Researcher: The target is an SCP2 domain-containing protein from Candidatus Lokiarchaeota: MSFPKTEVRRGFAGMLWMQMERLNRNDKFKELYKDAKLTILYNLTDQPYGALIIVDKGTINVKHVKNDKETLKNQKVDASMSCRAELFFVLGGGQMSKIRMMGKMLTGKLKIKGAKKMQELQKIMALLG

The starting design is an 80-residue minibinder: SNFGENYSEDIKEIIEKAKKDPKKLEKFLKELVKEIKKDIKDDDTKITKEQILENFKKFMMEAIDIDDEDLYEKFKKALL

Co-folded model of the target and the binder:
Amino acid sequence: MSFPKTEVRRGFAGMLWMQMERLNRNDKFKELYKDAKLTILYNLTDQPYGALIIVDKGTINVKHVKNDKETLKNQKVDASMSCRAELFFVLGGGQMSKIRMMGKMLTGKLKIKGAKKMQELQKIMALLG
Amino acid sequence: SNFGENYSEDIKEIIEKAKKDPKKLEKFLKELVKEIKKDIKDDDTKITKEQILENFKKFMMEAIDIDDEDLYEKFKKALL
């Protein structure tokens, strides 16, 4: 199709976008991250799609990403988090002890790469609160 | 969202405090092994105990910078 369209975000990526999009109107975020470049993948291993979070020069975007090995393998990211959708939402709700979280990591049910960069995303999200 | 927030630093602190008291360390390892055994019983999980031991060693060394052979052997004994 050749006419202009508003970017469409569905499902998981849409949910994250609803939480994060107002950062683009947050002056503190724009000042603190004006020179930042950060790309993070949330991979929901039991879902058809995950989400790619992109921080670039004081802006944030969330993109819908197909969950297949070739697509995910070709994503160049600074950090990633992979788990089943249910575990993702339990973690997001703050309902998991650190010992239980470590257990999930040791059994491979939770995979985190680039933990330092993932912590940076947490700092960004805190600006919304 | 609390995804990945300071988890490595928080876990490191728990382990360092537990290492100072044999009873606390035993409790930590028992609770950790209890969580692992729950996950192993999940029909979707095919991870072996050998792989869990390797993951433990990698986590300790790479995520929280703890190189402690005695702790590893205690975890191994509790897991097996």
């Amino acid at each position: 199709m050749s006419f202009p369209k508003t970017e469409v975000r569905r499902g998981f990526a849409g949910m994250l976008w609803m939480q994060m999009e107002r950062l683009n109107r947050n002056d503190k975020f724009k000042e603190l991250y004006k020179d930042a470049k950060l790309t993070i993948l949330y991979n929901l291993t039991d879902q058809p799609y995950g989400a790619l979070i992109i921080v670039d020069k004081g802006t944030i975007n969330v993109k819908h990403v197909k969950n297949d090995k070739e697509t995910l393998k070709n994503q160049k990211v600074d950090a990633s988090m992979s788990c089943r959708a249910e575990l993702f939402f339990v973690l997001g709700g703050g309902q998991m002890s650190k010992i239980r979280m470590m257990g999930k990591m040791l059994t491979g049910k939770l995979k985190i790469k680039g933990a330092k960069k993932m912590q940076e995303l947490q700092k960004i999200m805190a600006l919304l609160g | 969202s609390n995804f990945g927030e300071n988890y490595s630093e928080d876990i490191k602190e728990i382990i360092e405090k537990a290492k100072k008291d044999p009873k606390k360390l035993e409790k930590f390892l028992k609770e950790l092994v209890k969580e692992i055994k729950k996950d192993i019983k999940d029909d979707d999980t095919k991870i072996t105990k050998e792989q869990i031991l390797e993951n433990f060693k990698k986590f300790m060394m790479e995520a929280i910078d703890i190189d402690d052979e005695d702790l590893y052997e205690k975890f191994k004994k509790a897991l097996l």

Where do they meet?

Modeller: The binder's helices cover the target's helical stretch from K98 to T107, where lysines flank the hydrophobic I99, M102, M105 and L106. Its N-terminal loop lies by target M81, F88 and Q122. All structures and outcomes here are computed, not measured.

Researcher: Would E31->K + L32->V + D42->E + I52->W help or hurt the interaction?

Modeller: Hurt, badly, in the prediction. In helix 2, binder L32 touches target I99, M102 and L106, while the shorter valine reaches only M102. Binder residue 42 moves its salt bridge from target K109 to K104. Thinner hydrophobic packing may contribute to the loss.

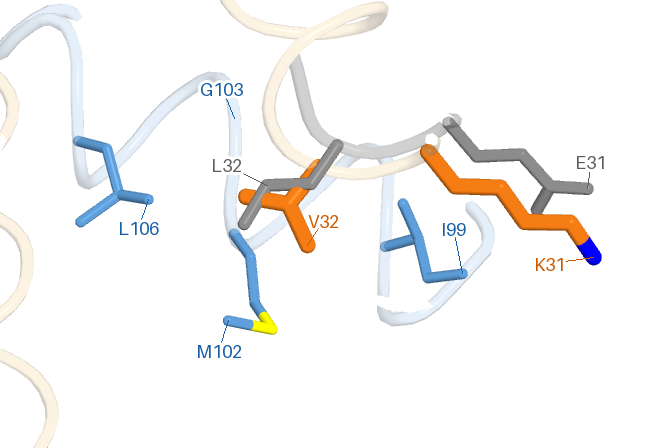
L32->V and E31->K by target I99, M102 and L106, with old side chains gray, new ones orange and target residues blue. Only one of the repeated predictions is pictured each time, with dashes for its possible hydrogen bonds; the description keeps to bonds found in a majority of the models.

Researcher: Tell me if Y7->W + E9->D + I36->V + L80->N compromises binding.

Modeller: It doesn't; predicted binding strengthens, making this the current lead. In helix 1, W7 lays a larger ring against the tyrosine's partners, target M101, M105, I112 and A115. Binder D9 grazes target K116 and Q119, V36 keeps target L106 and T107, and N80 makes no lasting contact. The broader ring plausibly helps, though no change is isolated.

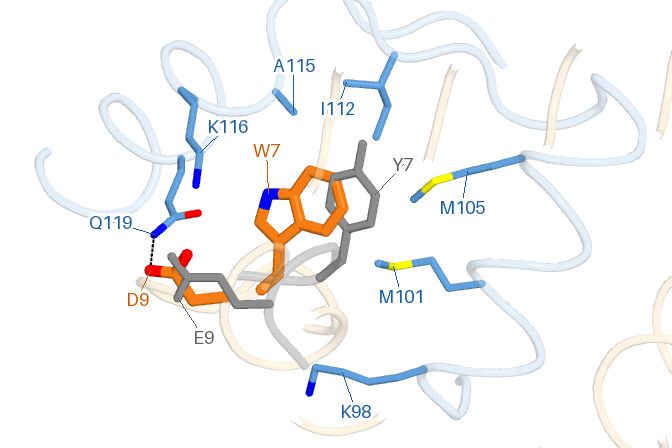
Y7->W and E9->D by target M101, M105, I112, A115, K116 and Q119.

Researcher: How would N2->L + I14->D + I15->N + V36->E change the interaction?

Modeller: It is predicted to weaken it greatly. Binder N15 loses target M102, and E36 only brushes target L106 and T107. Polar groups probably suit this surface poorly, outweighing L2's new packing and D14's salt bridge to target K98.

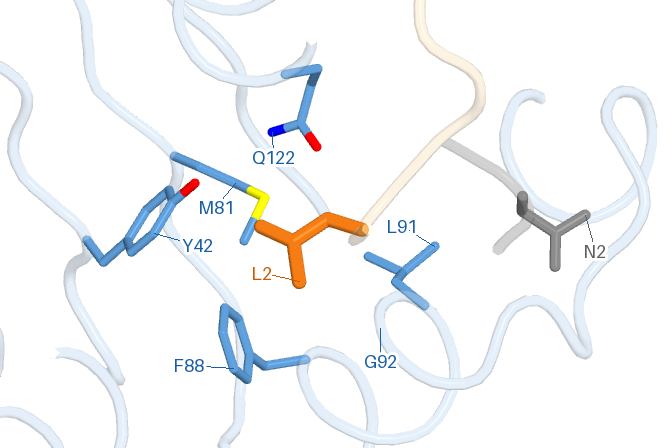
N2->L by target Y42, M81 and F88, with the old binder laid onto the new pose.

Researcher: Would S1->N + S8->A help or hurt?

Modeller: Neither, really, as modelled, so the current lead stays. Binder residue 1 only skims the target either way. A8 gives up serine's hydrogen bond to target Q119, which seems dispensable here.

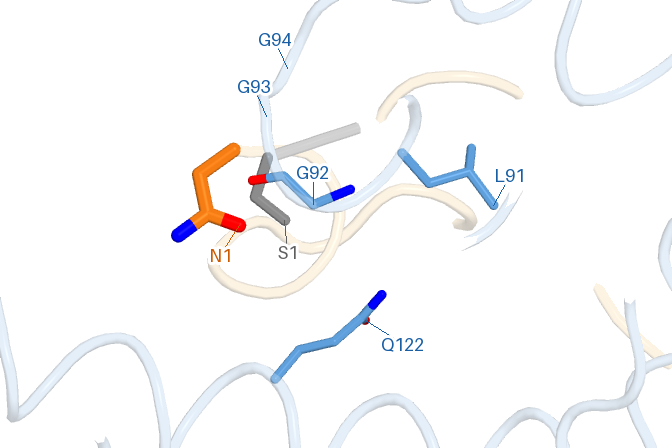
S1->N by target L91, G92 and G94.

Researcher: Tell me if F3->Y + F28->M compromises binding.

Modeller: Yes, predicted binding is compromised. Binder F3 sits among target M81, L91, M101, I112 and Q122, whereas tyrosine lies against F88 and G92, perhaps because its hydroxyl is costly to bury. Binder M28 also loses the ring's contact with target M102.

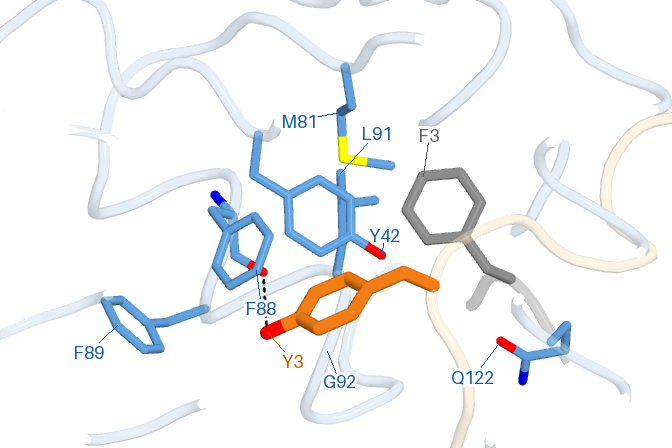
F3->Y by target M81, F88, L91 and G92.

Researcher: How would D10->E + V36->Q + I47->T + F56->I change the interaction?

Modeller: It is expected to weaken it sharply. Binder V36, I47 and F56 together cover target M102, L106 and T107 in the current lead. The variant cannot be placed reliably, so it has no contacts to explain the result.

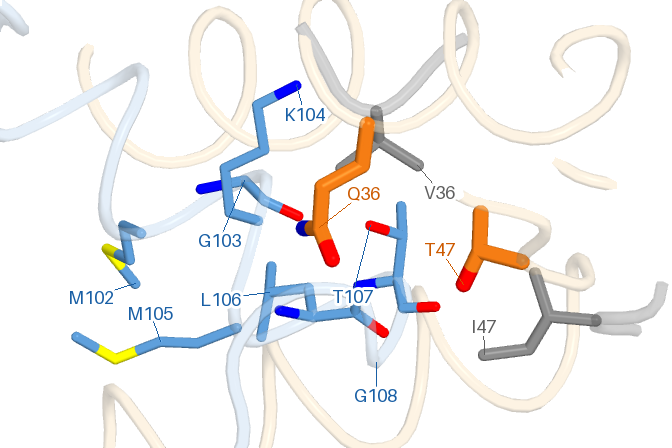
V36->Q and I47->T by target L106 and T107, with the variant laid onto the earlier pose.

Researcher: Would F3->L + I15->V help or hurt?

Modeller: Help, by prediction, and this becomes the current lead. Binder L3 keeps target M81, L91, M101 and I112 and adds a backbone hydrogen bond to target Q122, while V15 eases off target M102. The backbones of binder W7 and D9 now bond to target Q119. A smaller residue at position 3 may let this segment settle closer.

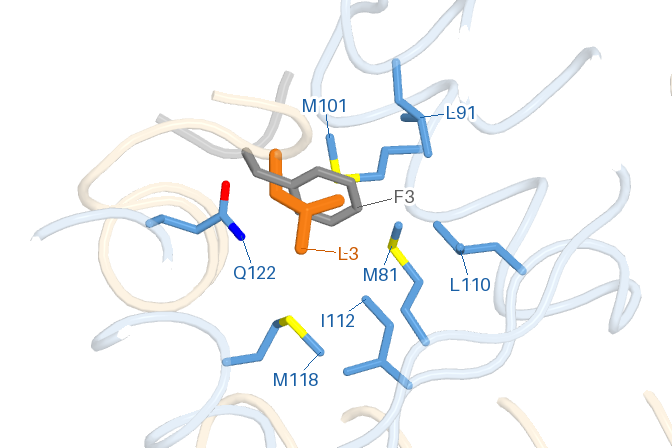
F3->L among target M81, L91, M101, I112 and Q122.

Researcher: Tell me if W7->V + N55->E compromises binding.

Modeller: Yes, severely, as computed. Binder V7 touches target M101 and M105 but loses I112, A115 and Q119. In helix 3, E55 loses asparagine's hydrogen bond to the backbone of target L106, consistent with a carboxylate having no hydrogen to donate. Either loss could matter.

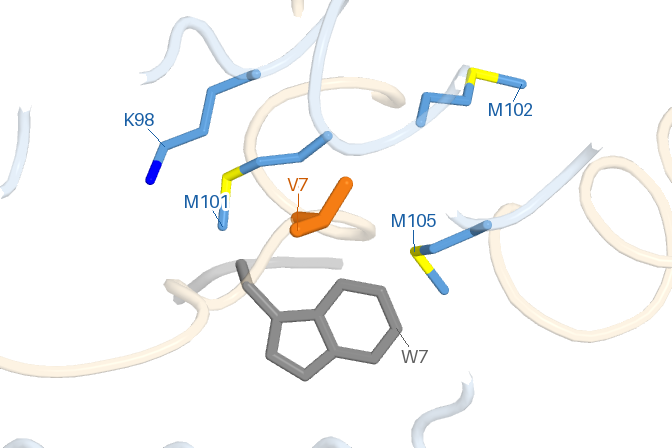
W7->V by target M101 and M105, with the old binder laid onto the new pose.

Researcher: How would N6->Q + V36->L + N55->L + F56->I change the interaction?

Modeller: The modelled interaction is much weaker, and the binder shifts. Its L36 trades target L106 and T107 for G103, its L55 cannot hydrogen-bond to the L106 backbone, and its I56 loses steady contact. A looser hold around target L106 is a likely cause.

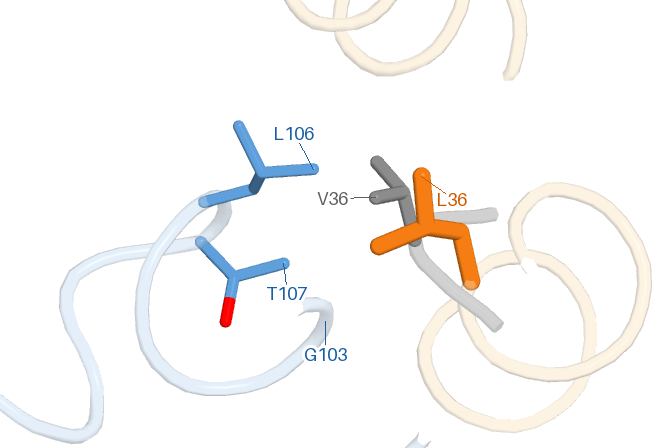
V36->L by target G103, L106 and T107.

Researcher: Would E5->A + I47->K help or hurt?

Modeller: Neither, really, in the prediction, and they are not carried forward. Binder A5 keeps target K123 but loses A126, and K47 retains only a glancing contact with target T107. These loop contacts appear to tolerate some trimming.

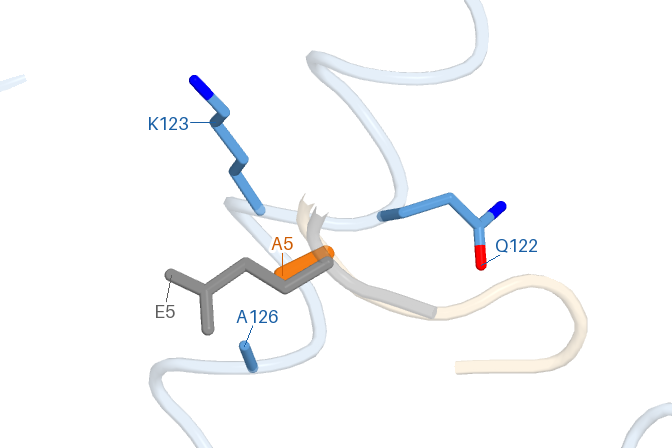
E5->A by target K123 and A126.

Researcher: Tell me if S1->N + L3->F + D9->E + V36->I compromises binding.

Modeller: Yes, predicted binding falls steeply. Binder F3 leaves leucine's pocket for target F88 and G92. E9 loses aspartate's salt bridge to target K116 and its hydrogen bonds to Q119, suggesting that length matters as well as charge. Binder I36 keeps valine's partners.

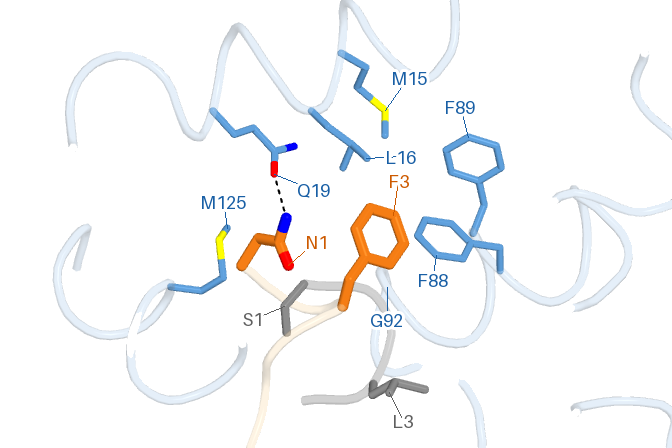
L3->F and S1->N by target Q19, F88 and G92, with the old binder laid onto the new pose.

Researcher: How would L3->F + E31->F + I47->L + E62->D change the interaction?

Modeller: It would weaken it greatly, as modelled. Binder F3 keeps target M81 and L91 but loses M101, I112 and Q122, and binder W7 lets go of target Q119. The other changed positions lose no contacts, so the rigid ring at position 3 is the likeliest culprit.

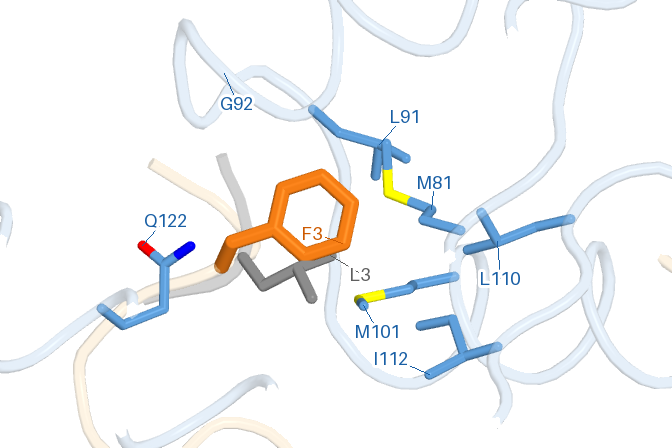
L3->F by target M81, L91, M101 and I112.

Researcher: Would L3->F + E5->L help or hurt?

Modeller: Hurt, according to the prediction. Binder F3 moves out to target L16, F88 and G92, and L5 exchanges target K123 and A126 for Q122. Backbone bonds from binder W7 and S8 to target Q119 disappear, suggesting that the loop's fit affects helix 1.

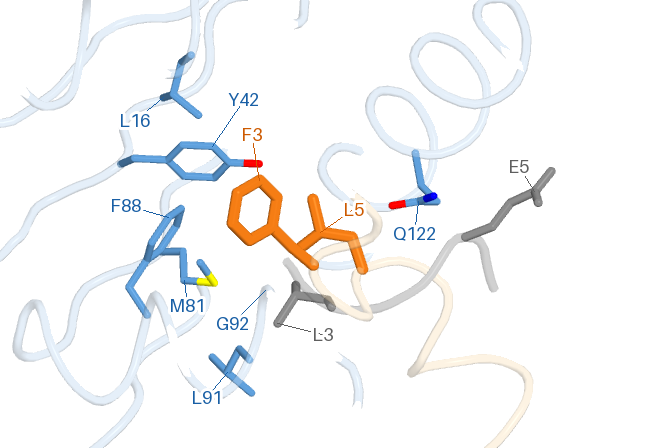
L3->F and E5->L by target L16, F88 and Q122, with the old binder laid onto the new pose.

Researcher: Tell me if E5->D + L32->V compromises binding.

Modeller: Yes, computed binding is weaker. Binder D5 loses target K123 and A126, while V32 keeps target M102 but loses L106. Since alanine is tolerated at position 5 in an earlier trial, I suspect the valine, though aspartate may carry its own cost.

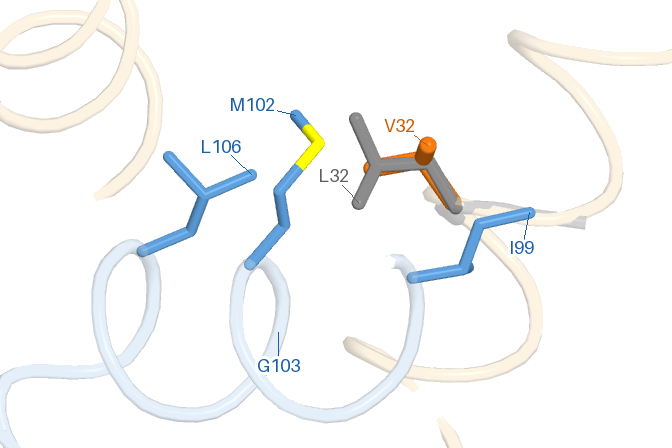
L32->V by target M102 and L106.

Researcher: How would F59->W + A63->K change the interaction?

Modeller: It is predicted to weaken it sharply. In helix 3, W59 keeps target M102 and M105, and K63 gains a hydrogen bond to the backbone of target I112. Yet binder L3 loses target M101 and I112, so the added bulk may disturb the loop's seating.

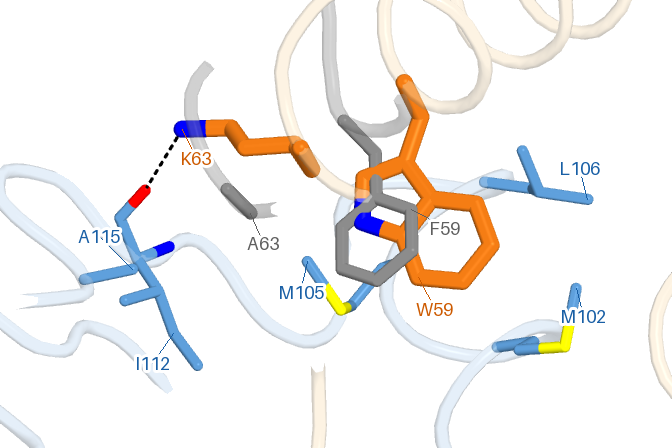
F59->W and A63->K by target M102, M105 and I112.

Researcher: Would I11->M + E35->R help or hurt?

Modeller: Help, as computed, making this the current lead. In helix 1, M11 keeps target K98 and M102 and also reaches M101 and M105, as suits a long, flexible, nonpolar chain. Binder R35 replaces a salt bridge to target R100 with a close like charge. That favors methionine as the explanation, although the trial doesn't separate them.

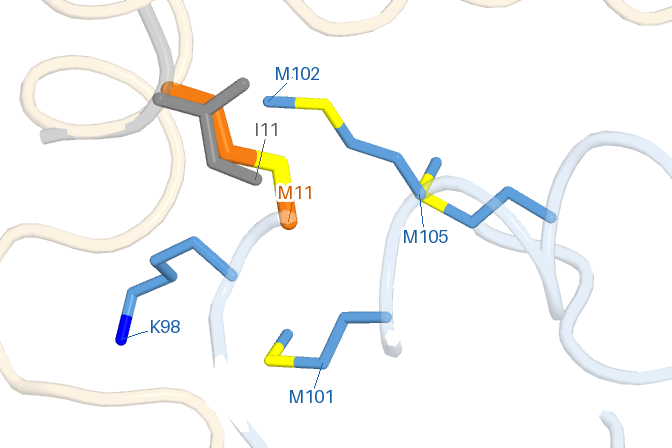
I11->M among target K98, M101, M102 and M105.

Researcher: Tell me if E5->R + N55->I compromises binding.

Modeller: Yes, the predicted loss is large. Binder R5 leaves target K123 and A126 and approaches K98, where repulsion is likely. I55 still touches target L106 but loses the hydrogen bond to its backbone, and binder L3 loses much of its pocket.

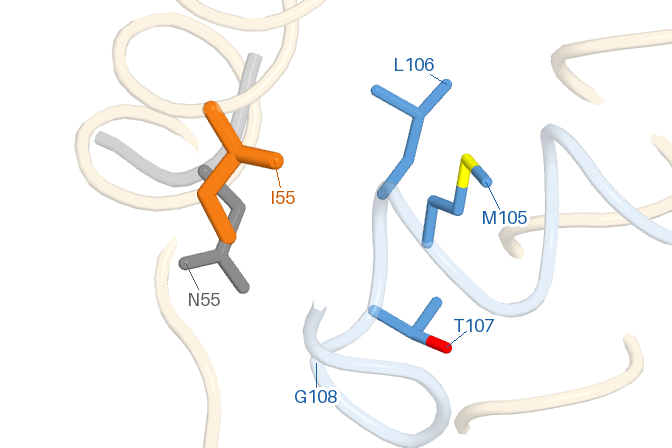
N55->I by target M105, L106 and T107.

Researcher: How would W7->M + E31->W change the interaction?

Modeller: It is expected to weaken it greatly. Binder W7 spans target I112, A115, M118 and Q119, whereas methionine touches only M101. Binder residue 31 stays on target I99, so losing the broad ring at position 7 probably matters more.

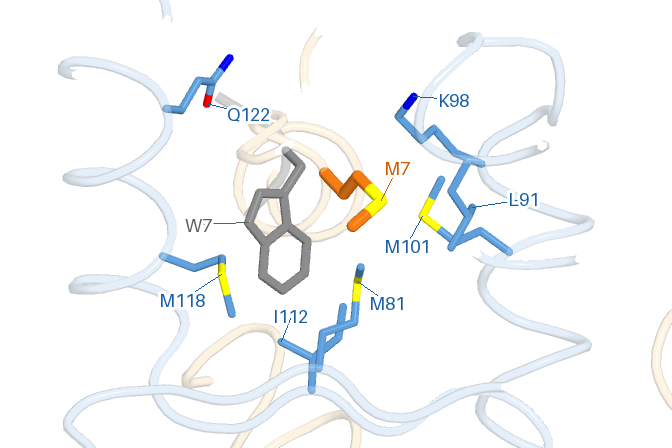
W7->M by target M101, I112 and M118.

Researcher: Would N2->A + D9->K help or hurt?

Modeller: Hurt, as modelled. Binder K9 loses aspartate's salt bridge to target K116 and its hydrogen bonds to Q119. A2 gains contact with target F88 and a backbone bond to Q122, apparently too little to offset the charge reversal.

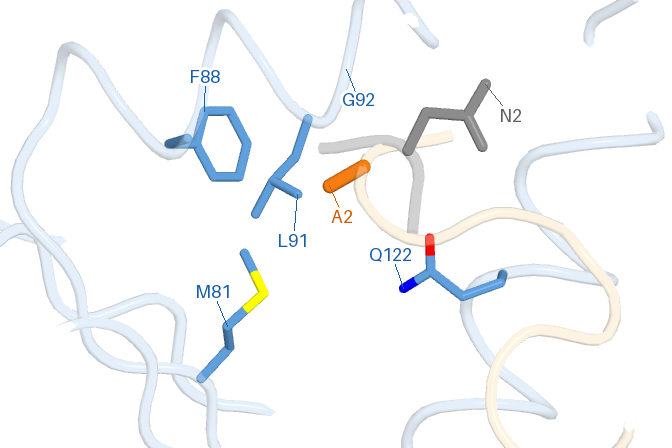
N2->A by target F88 and Q122.

Researcher: Which design is best overall?

Modeller: The one carrying F3->L + Y7->W + E9->D + I11->M + I15->V + E35->R + I36->V + L80->N, predicted to bind far better than the start: SNLGENWSDDMKEIVEKAKKDPKKLEKFLKELVKRVKKDIKDDDTKITKEQILENFKKFMMEAIDIDDEDLYEKFKKALN

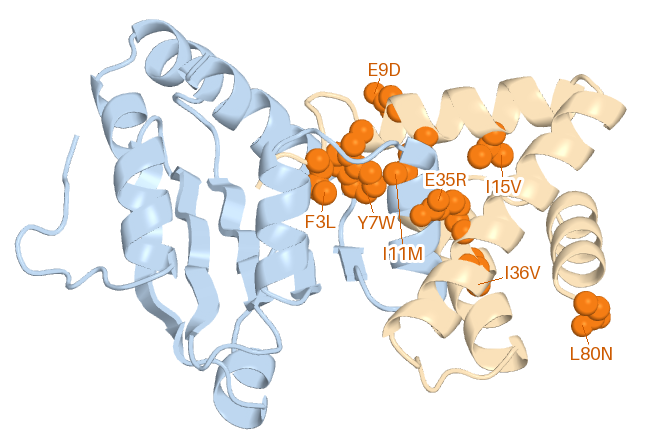
The final complex, with the target pale blue, the binder pale orange and side chains that differ from the start as orange spheres.

Researcher: What does this target want from a binder?

Modeller: The predictions favor hydrophobic side chains of well-matched size, though each preference is inferred from grouped changes. Binder position 3 suits leucine, in the pocket of target M81, L91, M101 and I112. Position 7 suits tryptophan, across target I112, A115 and M118, and position 11 suits methionine, among target M101, M102 and M105. Binder L32, V36, F56 and F59 surround target L106.

Short polar side chains secure the edges: binder D9 pairs with target K116 and Q119, and binder N55 bonds to the backbone of target L106.

The predictions disfavor binders with an aromatic ring at 3, a smaller side chain at 7 or 32, lysine at 9, polar residues at 36, no amide at 55, or added bulk at 59 and 63 together.